Side-chain swaps in a nanobody against 5-formyltetrahydrofolate cyclo-ligase

The binder covers a mixed surface on 5-formyltetrahydrofolate cyclo-ligase from Sporomusaceae, where loops and strands expose hydrophobic side chains and neighbouring helices supply charged ones. It is a nanobody (VHH) of 118 residues. None of these designs has been made or assayed, so every structure and binding outcome is a computed prediction.

Target sequence: MEINKNAKMEMRKSILAVRRGLTREEVAAGSKRFAEHLCDWPVYKAAKNIMLYLAMPDEPHLEQVITHALAAGKTVCVPHMRETRGLMDAAIIADLNDLVVGQFNLLTPNPSTLKLLEPGELDLIVVPGVAYDKAGRRLGMGAGYYDRFLLKANKAELIGAAWAAQILATVPTDEHDRPVNYLLTEDGIFTCREGTM

Starting nanobody: EVQLVESGGGLVQPGGSLRLSCTASGMTSPIVQMGWYRQAPGNQRELAATINFRDIINYADSVKGRFTISRDKNTVYLQMNSLKPEDTAVYYCHLAVPLDDGGFEEYWGQGTQVTVSS

Structure prediction before any mutation:
């Protein structure tokens, strides 16, 4: 049974307003701490095939992680949005320079040299979200990109990336939603647990 | 509500300079891109210059080397040097912000006239 759409929309609005209060400097400093925590994490170090999102202005930025993962010889994937809204692929990149500009000069995988990894081959996925709770329940942007994608990525460990202020006591979810296994904030990484509060 | 306040247009001789500014306010979403589009009489609106939040800049070929775009917080500036009669147009400030569903919302200023007298 699906969660009421209005309750999800109101929570998104409230949390995004808090997130949008961050300055560019706060986002940059927090993103550096994100990268330090993630790159020092044993699960990340052991992962061979990873998926990293391309951040919007007020999300934790992952360019430092992308650079580090490529230098470590990992297969790095970023989202490639299909023409059908809500569907995406894991696109392999060899270098940040493999990205081209799309709409509004946003970075996107180069469609002329696109190479995809099957979602089932991913070891670790860093998952963006509007809100998380400590049980790993996630509220996304509403188009269902990650919800659909994660159903196909059944091997990967999932780590939710969000600012500490985006971690709530409880997040409304559908029973079909897949929770993340870990949370990453500017304060560190912690393991999600059933019933953990 | 979103408001775009433009200034800096006017009449200038060929070879002259103007500086446009546009300040955005009232957004509830972060700015992805700001910039300037222009429309000469009888023509379609075309890109002049844009700058996004990663400081990726795009200029129309016709203005490269003469126009410089920059930003400071919610304000975008367009320095226009070596102006030519073909630069005569209404210049519209443009703003893009993300929507909750992965799409984007675009906003346009009312436009400021730039006239380069021949």
């Amino acid at each position: 049974m699906e969660i009421n759409k209005n309750a999800k929309m109101e929570m998104r609005k409230s949390i995004l307003a808090v997130r949008r209060g961050l300055t560019r400097e706060e986002v940059a400093a927090g993103s550096k701490r994100f990268a330090e925590h993630l790159c020092d994490w044993p699960v990340y170090k052991a992962a061979k095939n990873i998926m990293l999102y391309l951040a919007m202005p007020d999300e934790p930025h992952l360019e430092q992680v992308i650079t580090h993962a490529l230098a470590a010889g990992k297969t790095v994937c970023v989202p490639h949005m299909r023409e059908t809204r809500g569907l995406m692929d894991a696109a392999i990149i060899a270098d940040l320079n493999d990205l081209v500009v799309g709409q509004f000069n946003l970075l996107t995988p180069n469609p002329s040299t696109l190479k995809l990894l099957e979602p089932g081959e991913l070891d670790l996925i860093v998952v963006p979200g509007v809100a998380y709770d400590k049980a790993g329940r996630r509220l996304g942007m509403g188009a269902g990109y990650y919800d659909r994608f994660l159903l196909k990525a059944n091997k990967a460990e999932l780590i939710g990336a969000a600012w500490a202020a985006q971690i709530l006591a409880t997040v409304p979810t559908d029973e079909h939603d897949r929770p993340v296994n870990y949370l990453l904030t500017e304060d560190g990484i912690f393991t999600c647990r059933e019933g953990t509060m | 509500e979103v408001q775009l306040v433009e200034s800096g247009g006017g009449l200038v001789q060929p070879g002259g300079s103007l500086r446009l500014s546009c300040t955005a306010s009232g957004m509830t979403s972060p700015i992805v891109q700001m910039g300037w589009y222009r429309q000469a009489p009888g023509n379609q609106r075309e890109l002049a210059a844009t700058i996004n939040f990663r400081d990726i800049i795009n200029y129309a070929d016709s203005v490269k080397g003469r126009f410089t775009i920059s930003r400071d917080k919610n304000t975008v500036y367009l320095q226009m040097n070596s102006l030519k009669p073909e630069d005569t147009a209404v210049y519209y400030c443009h703003l893009a912000v993300p929507l909750d569903d992965g799409g984007f919302e675009e906003y346009w200023g009312q436009g400021t006239q730039v006239t380069v007298s021949s």

Residues are numbered sequentially along each chain, without an antibody numbering scheme. Target residues are always identified as such, and all others belong to the binder.

At the start, CDR1 reaches the target's R20, P57 and D58, CDR2 spans the target's A55–P57 loop and its N105 region, and CDR3 touches the target's F104 and R85. Each mutant is compared with the reference, meaning the best design so far, which is initially the starting nanobody.

1. T28D/G103E is predicted to bind better. In CDR1, D28 keeps the backbone hydrogen bond that threonine made to the target's R20. In CDR3, G103 had no lasting contact, whereas E103 forms a salt bridge with the target's R85 and a hydrogen bond to its Y145. D101 shifts from the target's R85 to its Y145, and D100 engages the target's A143. Acids near arginines plausibly help, although the two swaps cannot be credited separately. This mutant becomes the reference.

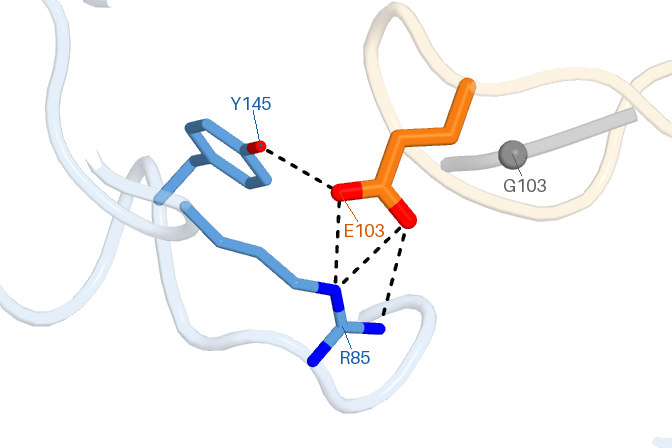
G103E beside the target's R85 and Y145, with the old side chain in gray, the new one in orange and target residues in blue. In every panel, a dashed line is a polar contact in that particular model; some don't hold up in repeat predictions, and the text doesn't count them.

2. D101G/E106M is predicted to bind much worse. In the reference, these CDR3 acids lie against the target's Y145 and F104, respectively. The mutant cannot be placed reliably, so its contacts are unknown. Removing two charges and introducing a flexible glycine may unsettle the loop.

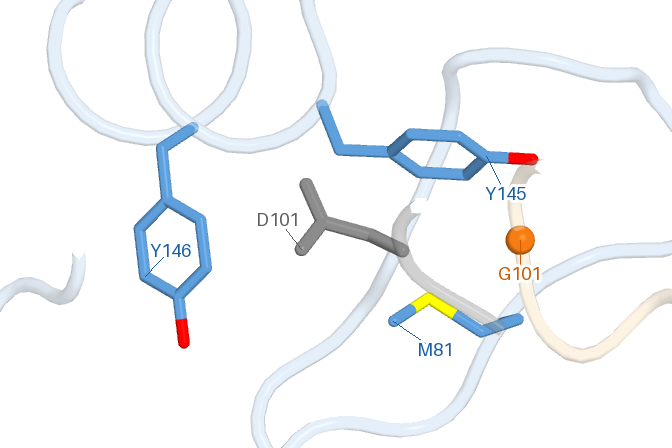
D101G, laid onto the reference pose, with the target's M81, Y145 and Y146.

3. With S29D/P30Y, predicted binding is far worse. In CDR1, S29 only grazes the target's R20, while P30 rests on the target's P57 and D58. No dependable binding arrangement emerges for the mutant. A bulky tyrosine may fit poorly where the compact proline sat, and the new acid could be repelled by the target's D58.

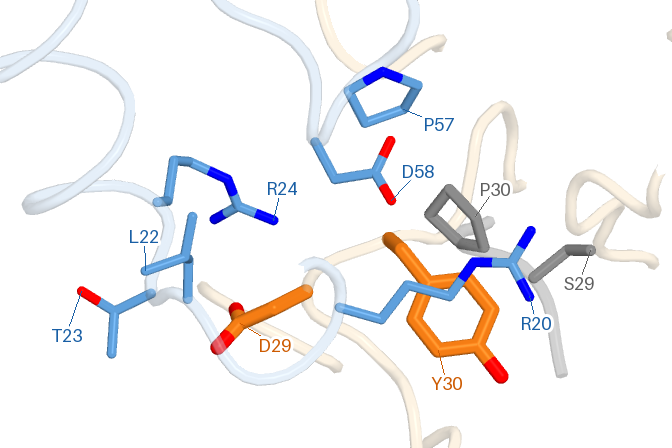
S29D/P30Y near the target's R20, R24, P57 and D58.

4. P30Q/N52M is also expected to bind much worse. Besides replacing the proline, it removes the CDR2 amide that hydrogen-bonds to the backbone of the target's F104 and N105. Methionine has no comparable polar group, which offers one explanation, but the mutant's position is too uncertain to confirm it.

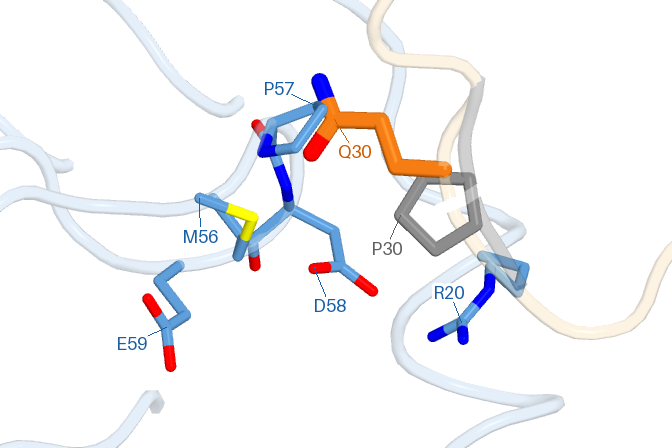
P30Q, superimposed on the reference pose, with the target's R20, P57 and D58.

5. For Q33V/D100R, the prediction is much worse binding. Q33 in CDR1 touches the target's F104 and hydrogen-bonds to its N105. D100 pairs with the target's R85 and contacts its M141 and A143. Valine cannot make that side-chain hydrogen bond, and arginine reverses the charge. Without a trustworthy model of the complex, neither swap can be blamed individually.

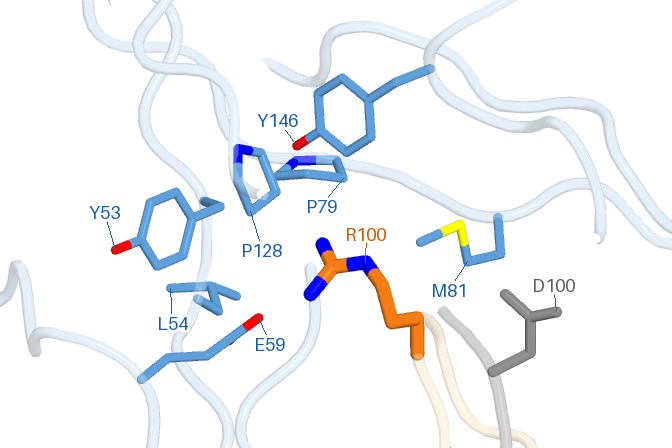
D100R, overlaid on the reference pose, with the target's L54, E59, P79, M81 and Y146.

6. D55A/F104W is predicted to bind far worse. Alanine removes the CDR2 salt bridge between D55 and the target's R24. In CDR3, tryptophan retains the phenylalanine's contacts with the target's F104 and L106 and adds the target's M56. However, P98 leaves that methionine, and D100 loses its hydrogen bond to the target's A143. The missing charge pair, a displaced loop, or both may outweigh the added packing.

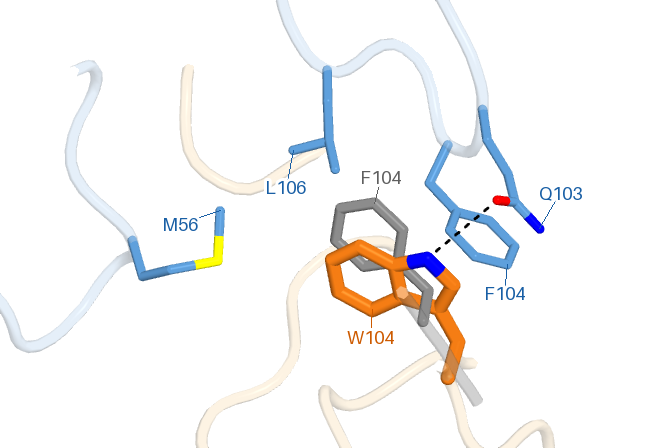
The binder's F104W among the target's M56, F104 and L106.

7. Modelled binding is much worse for P30V/R54E. Valine preserves the proline's contacts and also reaches the target's R20. In CDR2, R54 had a salt bridge with the target's E63 and a hydrogen bond to the backbone of its A55. Glutamate makes neither, and F53 slips off the target's M56. The charge reversal is the likelier cause, since it trades attraction for possible repulsion.

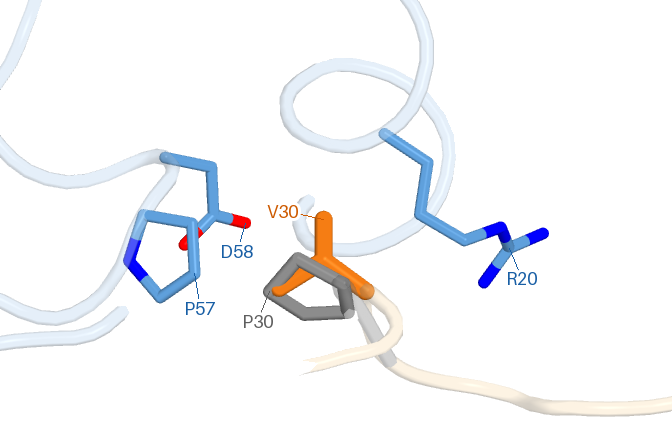
P30V with the target's R20, P57 and D58.

8. P98G/D100Y is predicted to bind worse. G98 retains little of the proline's contact with the target's M56. Y100 gives up the aspartate's bonds to the target's R85 and A143, instead reaching the target's L16, R19 and M56 and hydrogen-bonding to its D58. These new contacts apparently fail to repay the lost ones, perhaps because glycine also loosens CDR3.

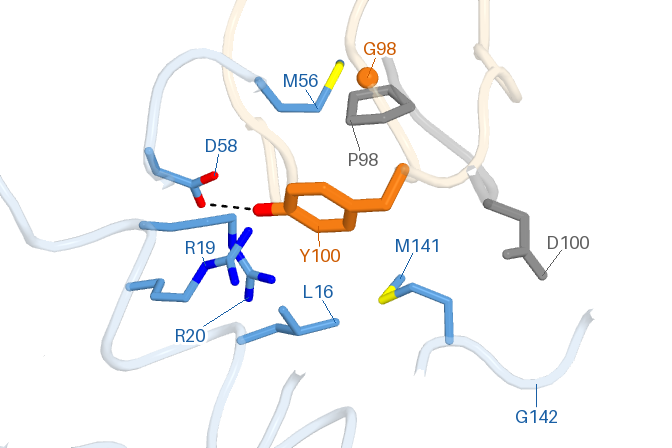
P98G/D100Y with the target's L16, R19, M56, D58 and M141.

9. I31L/N58G gives far worse predicted binding. Before and after, position 31 in CDR1 merely brushes the target's P57, and position 58 in CDR2 the target's N105. Farther away, D100 loses its bond to the target's A143 and D101 leaves the target's Y145. The local contacts do not explain so large a drop.

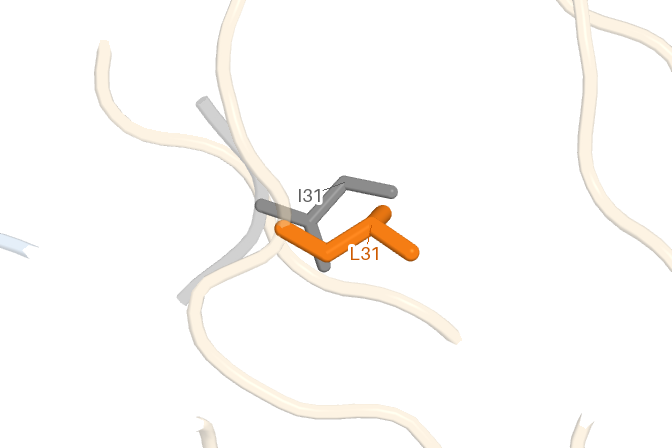
I31L, with no target residue close enough to be drawn.

10. D100R/G102F is predicted to bind better. G102 in CDR3 scarcely reached the target's M81, whereas F102 nestles among the target's P79, M81, M88 and Y145, a nonpolar patch well suited to an aromatic ring. R100 loses the aspartate's contacts and sits near the like-charged R85 of the target. The phenylalanine therefore probably supplies the gain, though neither swap is tried alone. Both are carried into the new reference.

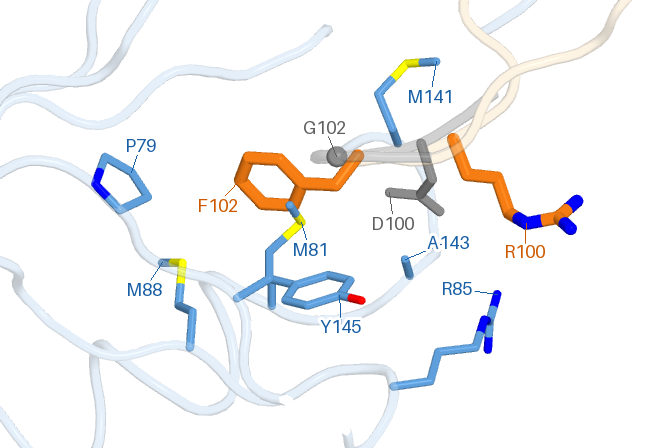
D100R/G102F with the target's P79, M81, R85, M88 and Y145.

11. Q33V/N58K improves on that reference and is predicted to bind better. V33 exchanges glutamine's hydrogen bond for packing against the target's N105, while still touching its F104. K58 reaches farther than asparagine, lying along the target's V101 and N105 and hydrogen-bonding to the backbone of its G102. T50 and I56 gain backbone hydrogen bonds to the target's N105, although N52 loses its bond to the target's F104 and F53 leaves the target's L106. CDR2 seems to settle more closely against this strand, and the mutant becomes the reference. It contains both swaps from mutant 5, showing how much their effect depends on the surrounding sequence.

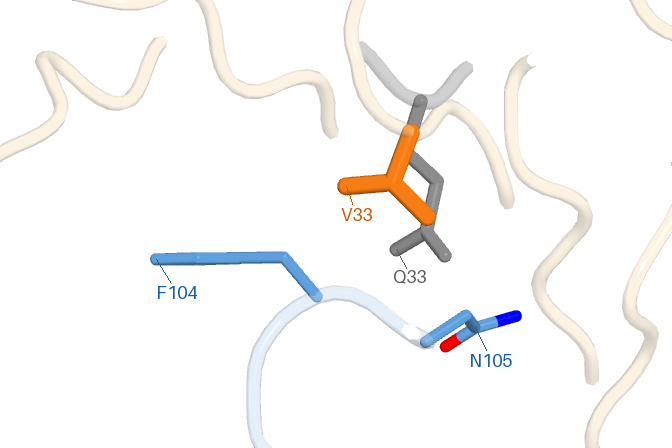
Q33V against the target's F104 and N105.

12. V33A/F53N is expected to bind much worse. A33 no longer reaches the target's N105, and N53 in CDR2 keeps the target's P57 but loses its M56. The hydrogen bonds from T50 to the target's N105 and from K58 to the target's G102 also disappear. Shrinking two hydrophobic side chains probably leaves the interface underfilled.

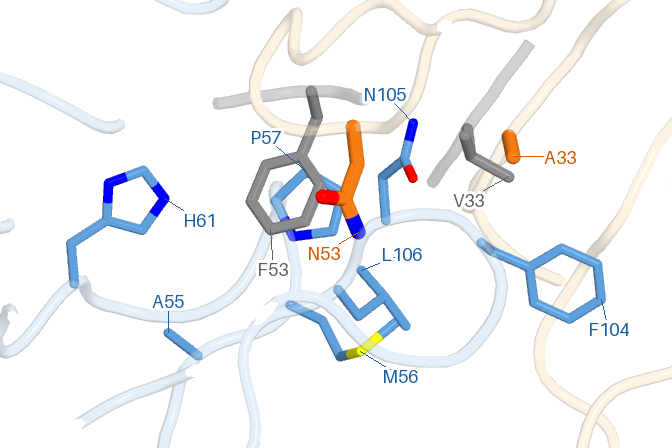
V33A/F53N with the target's M56, P57, F104 and N105.

13. The model predicts far worse binding for V33S/D101Y. Like alanine, serine touches the target's F104 but not its N105, and K58 again loses its backbone partner. Y101 keeps the aspartate's contact with the target's M141, adds the target's P128 and G140, and hydrogen-bonds to the backbone of its G129. The shared losses suggest that valine at 33 supports the CDR2 contacts, though the tyrosine may carry its own cost.

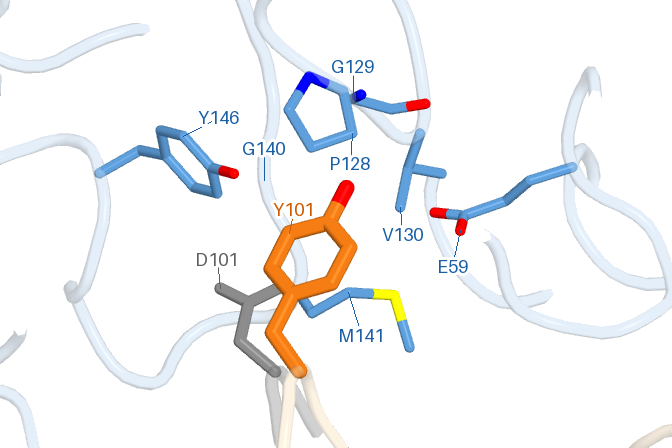
D101Y with the target's P128, G129, G140 and M141.

14. H94K/F102D is predicted to bind much worse. H94 in CDR3 lies against the target's F104, but lysine finds no stable partner. D102 largely abandons the patch that phenylalanine filled, from the target's P79 to its Y146, and P98 leaves the target's M56. Both swaps remove rings from nonpolar contacts, and a short charged side chain is likely a poor replacement at 102.

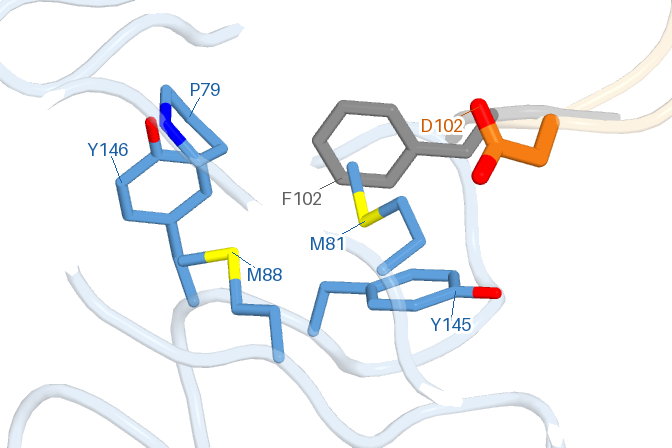
F102D with the target's P79, M81, M88, Y145 and Y146.

15. With N52G/R100S, computed binding is far worse. Serine removes the like-charge encounter with the target's R85 but makes little contact of its own. Glycine loses the packing and hydrogen bond between N52 and the target's N105. CDR1 also shifts, with I31 replacing P30 against the target's P57 and D58. Together with mutant 4, this suggests that the asparagine helps seat the binder.

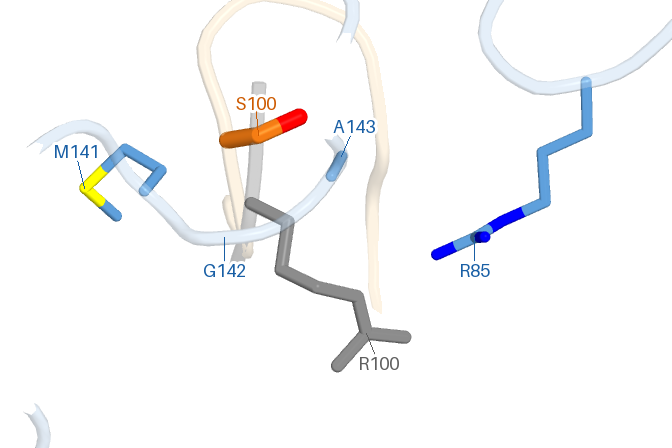
R100S near the target's R85, M141 and A143.

16. P30I/I56Q is predicted to bind much worse. Isoleucine at 30 preserves the proline's contacts. Q56 keeps its backbone hydrogen bond to the target's N105 but loses the packing against the target's V101, N105 and L107, and the T50 and K58 bonds lost in mutant 12 vanish again. A polar amide probably suits this largely hydrophobic spot poorly.

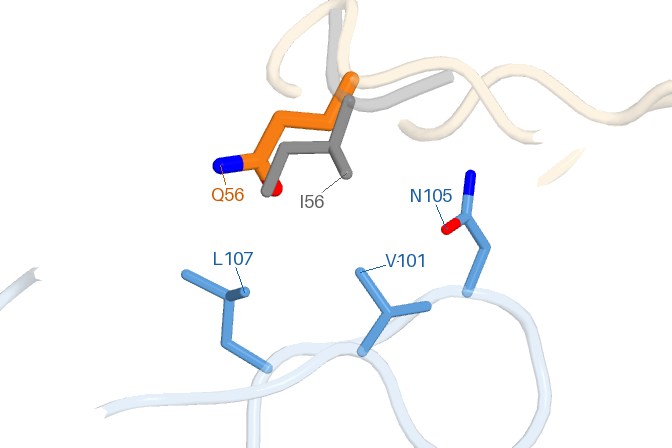
I56Q with the target's V101, N105 and L107.

17. For I31R/V33M, expected binding is far worse. I31 hardly touches the target's P57, while V33 fits against the target's F104 and N105. The longer replacements may crowd the interface or distort CDR1, but no reliable complex is obtained to show this.

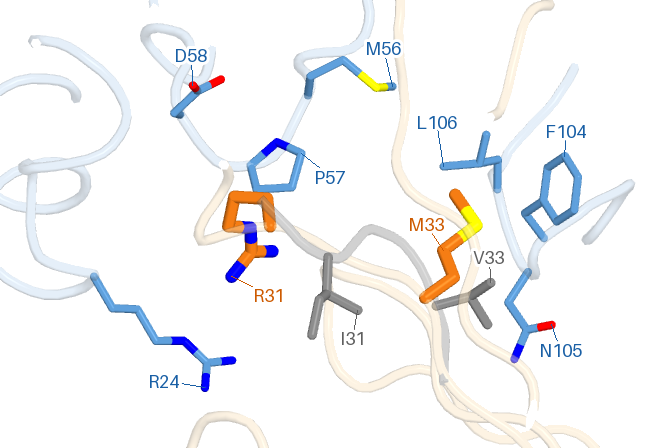
I31R/V33M, placed onto the reference pose, with the target's P57, D58, F104 and N105.

The best design overall is mutant 11, which carries T28D/Q33V/N58K/D100R/G102F/G103E. It is predicted to bind far better than the starting nanobody, and its interface is modelled with confidence.

Final nanobody: EVQLVESGGGLVQPGGSLRLSCTASGMDSPIVVMGWYRQAPGNQRELAATINFRDIIKYADSVKGRFTISRDKNTVYLQMNSLKPEDTAVYYCHLAVPLRDFEFEEYWGQGTQVTVSS

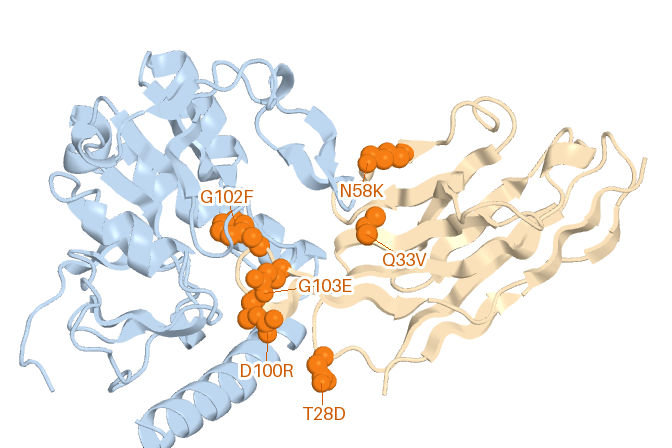
The whole final complex, with the target in pale blue, the binder in pale orange and side chains that differ from the start as orange spheres.

Because the swaps come in pairs, the needs of individual positions remain inferences. The predictions favor hydrophobic packing in three places: an aromatic ring at 102 for the target's P79, M81, M88, Y145 and Y146; P30, F53 and P98 around the target's M56 and P57; and V33, H94 and the binder's F104 around the target's F104. Along the target's V101–L107 stretch, they favor a branched hydrophobe at 56, with N52 and K58 hydrogen-bonding to the target's backbone.

The predictions also favor complementary charges: acids at 28, 55 and 103 for the target's R20, R24 and R85, and arginine at 54 for its E63. They discourage reversing the charge at 54, making 53, 56 or 102 polar, shrinking V33, and replacing loop residues with glycine. Every mutant lacking P30 is predicted to bind worse, and added bulk offers no assured gain when established contacts are lost alongside it.